# Substitutions in a minibinder against a WbqC-like protein

The starting design is a 69-residue minibinder that rests its third and fourth helices against a WbqC-like protein from the Bacteroidota/Chlorobiota group. All structures and binding effects here are computed, not measured.

Target sequence: MKIVVESQYFPPLAYFCLFLSSENLTIDIFEYYQKQSYRNRFQIVTSQGTQSFSVPVVKGNQKKALKEIKIDYHESWVNVHWRSIFSAYGKSPFFEYYANFFEKILYKKPIFLVDLNMEILTTCLKLIGIKKNFEITEKYLNLEKNSEYTDFRSAIHPKNKSQIDSIYKPMAYQQVFGSKFEDNMSIIDLLFCEGNNAYNILKASIPNKLSHEIVT

Starting binder: SAIEYLARHPEIYEKLVEKLGEKYVQNTIDFVREHAEKFSKKADARVFKALMKRAGVSKEEIREFVKSQ

A model of the two together, with the target as the first chain:
Amino acid sequence: MKIVVESQYFPPLAYFCLFLSSENLTIDIFEYYQKQSYRNRFQIVTSQGTQSFSVPVVKGNQKKALKEIKIDYHESWVNVHWRSIFSAYGKSPFFEYYANFFEKILYKKPIFLVDLNMEILTTCLKLIGIKKNFEITEKYLNLEKNSEYTDFRSAIHPKNKSQIDSIYKPMAYQQVFGSKFEDNMSIIDLLFCEGNNAYNILKASIPNKLSHEIVT
Amino acid sequence: SAIEYLARHPEIYEKLVEKLGEKYVQNTIDFVREHAEKFSKKADARVFKALMKRAGVSKEEIREFVKSQ
Repeated sequence: MKIVVESQYFPPLAYFCLFLSSENLTIDIFEYYQKQSYRNRFQIVTSQGTQSFSVPVVKGNQKKALKEIKIDYHESWVNVHWRSIFSAYGKSPFFEYYANFFEKILYKKPIFLVDLNMEILTTCLKLIGIKKNFEITEKYLNLEKNSEYTDFRSAIHPKNKSQIDSIYKPMAYQQVFGSKFEDNMSIIDLLFCEGNNAYNILKASIPNKLSHEIVT
Repeated sequence: SAIEYLARHPEIYEKLVEKLGEKYVQNTIDFVREHAEKFSKKADARVFKALMKRAGVSKEEIREFVKSQ
């Protein structure tokens, strides 16, 4: 299955299930930016329950391609995001092994949102051991002329639970906080809690329909 | 080290394998071994403490492991 998807910030498990279940994945950085999505937001499980954290962007109300979106550094959001990750996962089994990678990325303070998202994504793919390649659009993608793509842009979204169910079947693992499993959190929840086993959890989280397309 | 402790306590290792699966346990051992010089013994102990809890190892056995680390 050939798919197109947007760039996301610390993407949830479902996003990585697409990498495992797709034959070819393209990330569209020429799509128009949309607020209140995983493009600039991630969710984690904290002692206070699930919480979301958003990267502030410059002039996010304007109609701009994702590649043109600059990060706003007026607020100390980098410290807030990192301290929140540390507080949520500092006691997790694998935190010490992976934390430094993400701390270094965040404190680089890249200018463009897409650069932040792509560095986090490629780091996560390597740490999990997902060896599949992906492409990045180099111009506006006209789906009428590129009908071989299945469009998953905005399919993985905080407010679109039903479409996520077609991509992701939760497999519970032990989280740091809470008595019930919180599904589809940021991939760092899986990484910090399961470490080298993260790949196996993701593979088991692919619905049966999609699993026939996975080449091992 | 945590890995040496498991070698001296095969009953705990066997319980981990029985409850969590040999591939899971061995992959975790290999991961810790590959990163041993970069990270503290406390980081390694935290990983195996979590595995023991998941496998239902008794609280007393877990306390003894933690003390040894």

Residues numbered 90 and above belong to the target, and the rest to the binder. On helix 3, F31 nestles among target F94, Y97, Y98 and N196, H35 lies against Y97, and Y24 hydrogen-bonds to E194. On helix 4, V47 and A50 cover target P93, D44 hydrogen-bonds to Y97, R46 reaches the G90 backbone, and R54 forms a salt bridge with E194.

## K23N/D44V

Introduced into the starting design, K23N/D44V produces a predicted loss in binding. Position 23 has no lasting target contact either way. Valine cannot make D44's hydrogen bond to target Y97, and the A43–Y97 and R46–G90 contacts also disappear. Neither substitution is kept.

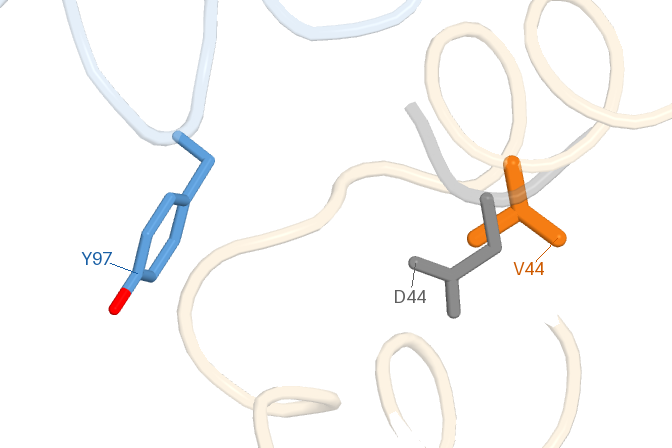
D44V beside target Y97, with the old side chain gray, the new one orange and the target blue. In every panel, a dashed line is a polar contact in that particular model; the discussion ignores those that don't recur across predictions.

## D44P

Applied to the starting design, D44P is predicted to benefit binding. Proline also gives up the bond to target Y97, only grazing the ring, while S40 gains a backbone hydrogen bond with E96. Its rigidity may suit this position near the start of helix 4. This becomes the best design so far.

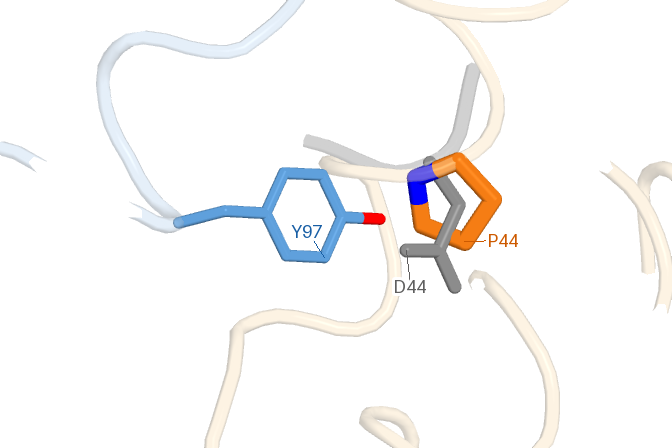
D44P beside target Y97.

## V47T

Once V47T is introduced, the modelled interaction weakens. Threonine hydrogen-bonds to the target P93 backbone and still meets F94, but loses valine's packing against Y97. Although contacts form elsewhere, F39 and S40 lose their hold on E96, which may outweigh the gains. Valine stays.

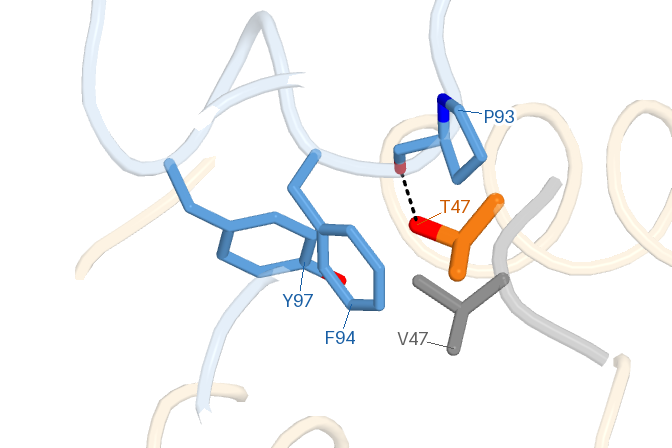
V47T with target P93, F94 and Y97.

## H35R/V47T/A50E/V57A

Given H35R/V47T/A50E/V57A, predicted binding rises. R35 and E50 inherit the packing against target Y97 and P93 respectively, T47 bonds to the P93 backbone, and position 57 remains off the interface. R46 moves from G90 to K91, and T28 meets F94. Since V47T alone is unfavorable, its companions presumably matter, but none is isolated. All four carry forward.

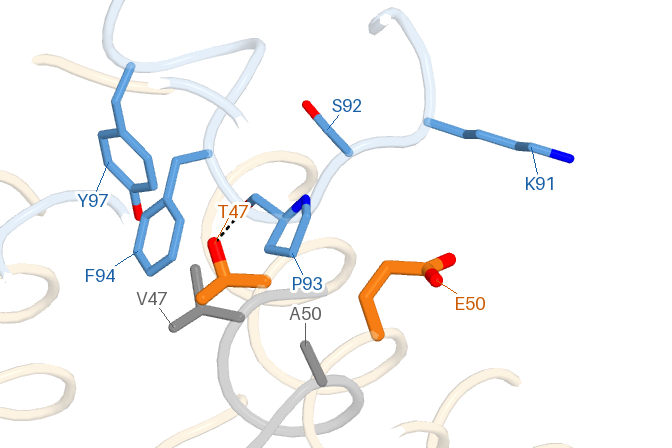
V47T and A50E with target K91, S92, P93, F94 and Y97.

## F31A/R46V/T47I/E50D

The computed effect of F31A/R46V/T47I/E50D is strongly unfavorable for binding. The variant cannot be placed reliably, so only the old contacts offer clues. Alanine removes the ring that fits among target F94, Y97 and Y98, and isoleucine lacks T47's hydroxyl. The set is dropped.

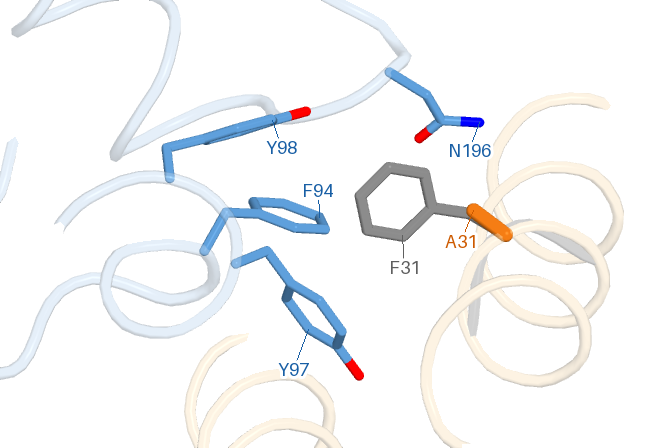
F31A overlaid on the earlier pose, with target F94, Y97, Y98 and N196.

## A43S/R46Y

Relative to the best design so far, A43S/R46Y is predicted to strongly disfavor complex formation. S43 gains a hydrogen bond to target E96, and Y46 one to the G90 backbone, while Y24 loses its bond to E194. These contacts do not explain so large a loss. The pair is discarded.

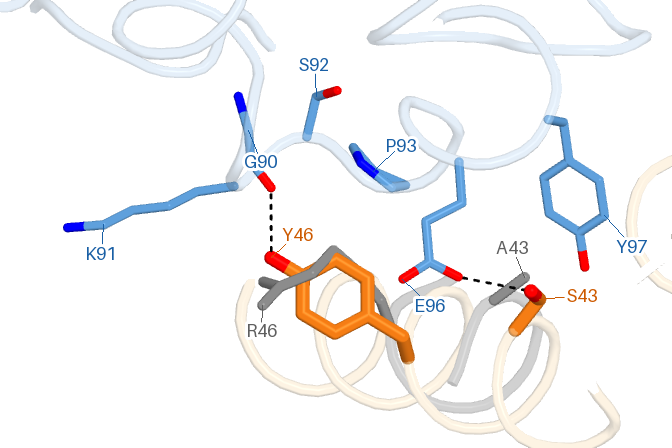
A43S and R46Y with target G90, K91, E96 and Y97.

## T28I/V32Y/T47A/E50Q

Introducing T28I/V32Y/T47A/E50Q produces a large loss in predicted binding, and no dependable pose emerges. Alanine removes the hydroxyl facing target P93, while larger residues at 28 and 32 might crowd F94 and Y97. The effects cannot be separated, and none of the four is kept.

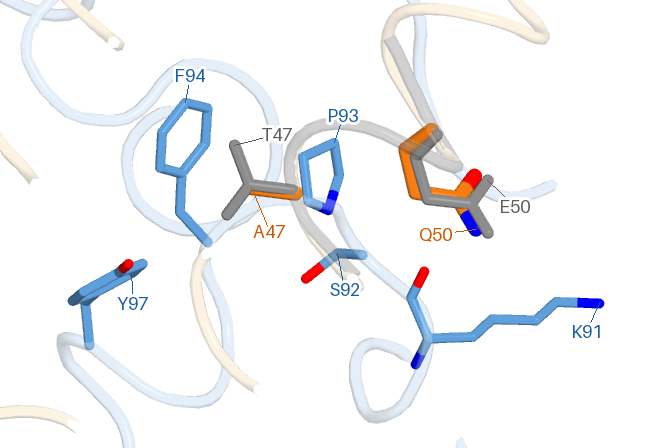
T47A and E50Q overlaid on the earlier pose, near target P93 and F94.

## F31R/R46K/E50Q/R54E

F31R/R46K/E50Q/R54E is predicted to be highly detrimental to binding, and the binder's placement becomes uncertain. In the earlier pose, R31 would bring charge into the target's aromatic patch, and E54 would face the like-charged E194. Either could contribute, and the set is rejected.

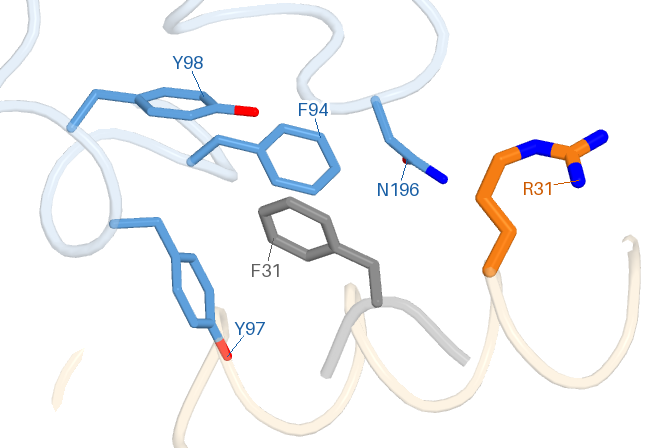
F31R overlaid on the earlier pose, with target F94, Y97, Y98 and N196.

## P44V

Once P44V is introduced, the computed interaction weakens sharply. Both residues only brush target Y97, but R35 and A43 lose their packing on that ring and R46 leaves K91, even as T47 gains a bond to Y97. Proline may act by positioning its neighbors, and it stays.

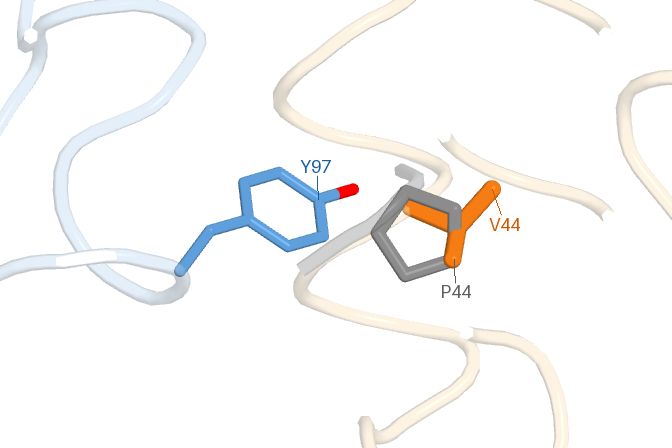
P44V beside target Y97.

## K23N/Y24R

With K23N/Y24R, predicted binding rises. R24 replaces tyrosine's hydrogen bond to target E194 with a salt bridge and still lies against N197. N23 makes no lasting contact, so the charge pairing is the likelier cause, though this step does not separate them. Both carry forward.

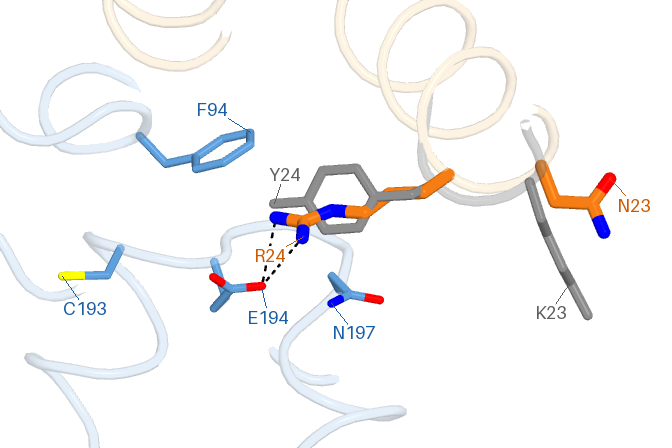
K23N and Y24R with target F94, C193, E194 and N197.

## R46L/R54Y

The modelled effect of R46L/R54Y is strongly unfavorable for binding. Beforehand, R46 lies along target K91 and S92, while R54 pairs with E194 and bonds to the Q174 and C193 backbones. Neither uncharged replacement holds a contact, the binder shifts, and F39 leaves E96. Both arginines stay.

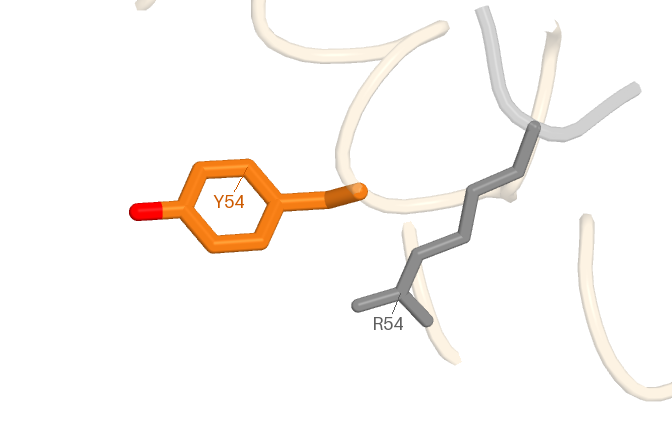
R54Y, with the old binder overlaid on the new pose and no target residue near enough to draw.

## R24A

Relative to the best design so far, R24A is expected to strongly disfavor complex formation. Alanine reaches neither target E194 nor N197, and no other contact changes. This supports a direct role for the long, positive side chain, which is retained.

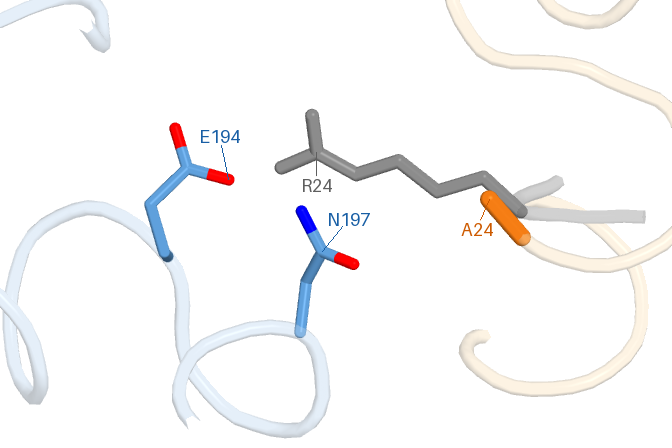
R24A with target E194 and N197.

## P44Q

Introduced into the best design so far, P44Q produces a predicted loss in binding. Glutamine skims target Y97 as proline does, and R46 even gains a salt bridge to E96. The contacts do not explain the loss, which again suggests a backbone role for proline. P44 stays.

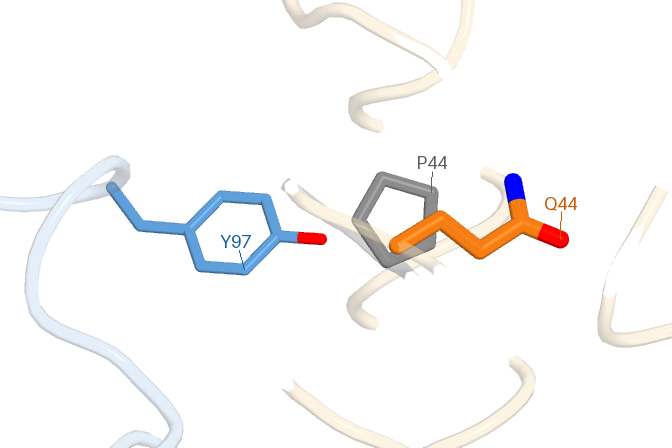
P44Q beside target Y97.

## P44L/R46T/E50Y/R54M

Applied to this binder, P44L/R46T/E50Y/R54M is predicted to be highly detrimental. L44 packs against target Y97 and Y50 bonds to the K91 backbone, but the shorter T46 hardly reaches the loop. M54 still touches Q174 but has neither arginine's hydrogen bonds nor its salt bridge. The new contacts apparently cannot compensate, and all four are dropped.

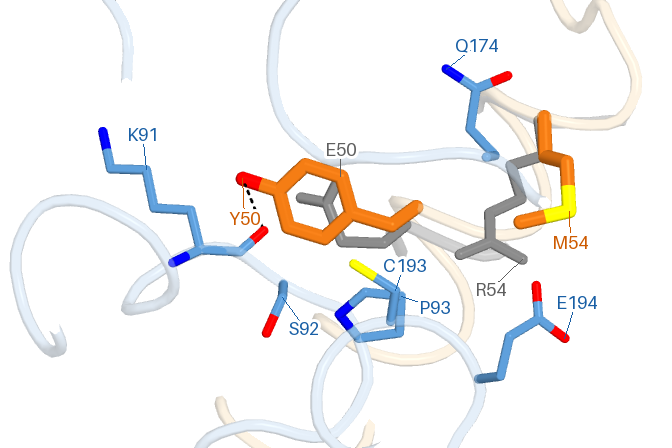
E50Y and R54M with target K91, P93, Q174, C193 and E194.

## F31Q/V32Y

Once F31Q/V32Y is introduced, the modelled interaction weakens greatly, leaving no trustworthy pose. Polar glutamine probably cannot replace phenylalanine among the target's aromatic rings, though the bulk of Y32 may also interfere. The pair is not kept.

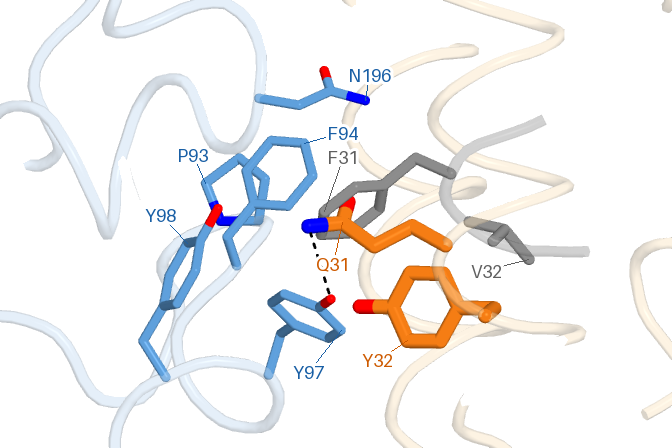
F31Q and V32Y overlaid on the earlier pose, with target F94, Y97, Y98 and N196.

## T28Y

Given T28Y, predicted binding stays about level. Tyrosine keeps the contact with target F94, extends to N197 and hydrogen-bonds to E194. The cost of shedding water from these polar groups may offset the new bonds. T28 stays.

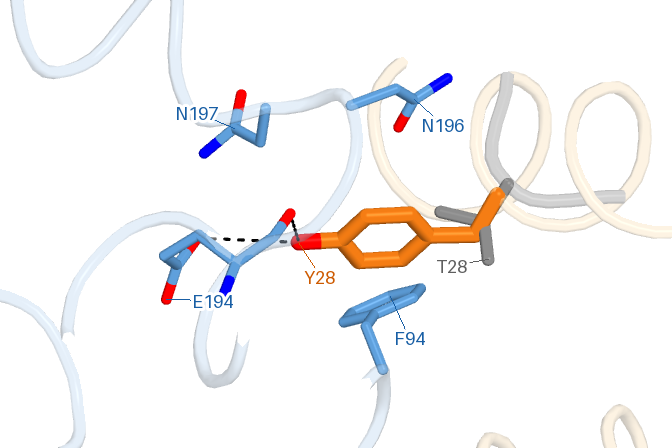
T28Y with target F94, E194, N196 and N197.

## S40H

The computed effect of S40H is unfavorable for binding. Serine lightly touches target E96, whereas histidine holds no contact, and R46 pairs with E96 instead. A small residue may suit this binder loop better, though the contacts say little. S40 stays.

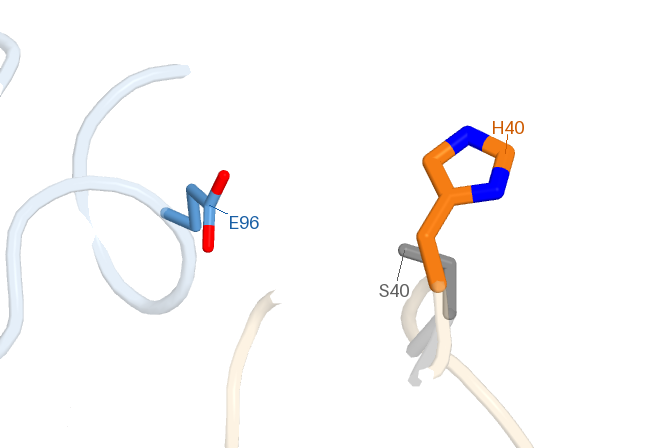
S40H beside target E96.

## The resulting design

The best design overall carries K23N/Y24R/H35R/D44P/V47T/A50E/V57A. It is predicted to bind far better than the start, with a confidently modelled interface.

Final binder: SAIEYLARHPEIYEKLVEKLGENRVQNTIDFVRERAEKFSKKAPARTFKELMKRAGASKEEIREFVKSQ

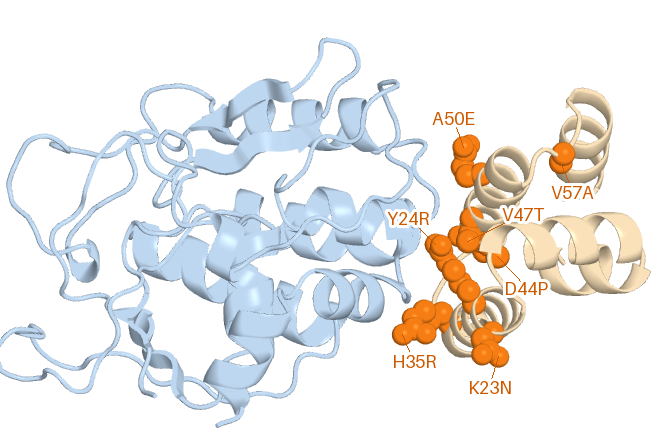
The final complex, with the target pale blue, the binder pale orange and side chains that differ from the start as orange spheres.

## What this target wants

The predictions favor arginines at binder positions 24 and 54, both paired with target E194, and phenylalanine at 31 among F94, Y97 and Y98. R24 is tested alone, whereas the evidence for F31 and R54 comes from combined substitutions.

Along the target loop from K91 to F94, the favored arrangement has R46, T47 and E50, with R35 against nearby Y97. T47 is favored only as part of a set. Position 44 does best with proline, despite scarcely meeting the target.

The predictions argue against shortening R24, replacing P44 or putting histidine at 40, and every combination that removes F31, R46 or R54 fares much worse. Extra hydrogen bonds, as with tyrosine at 28, do not by themselves improve predicted binding.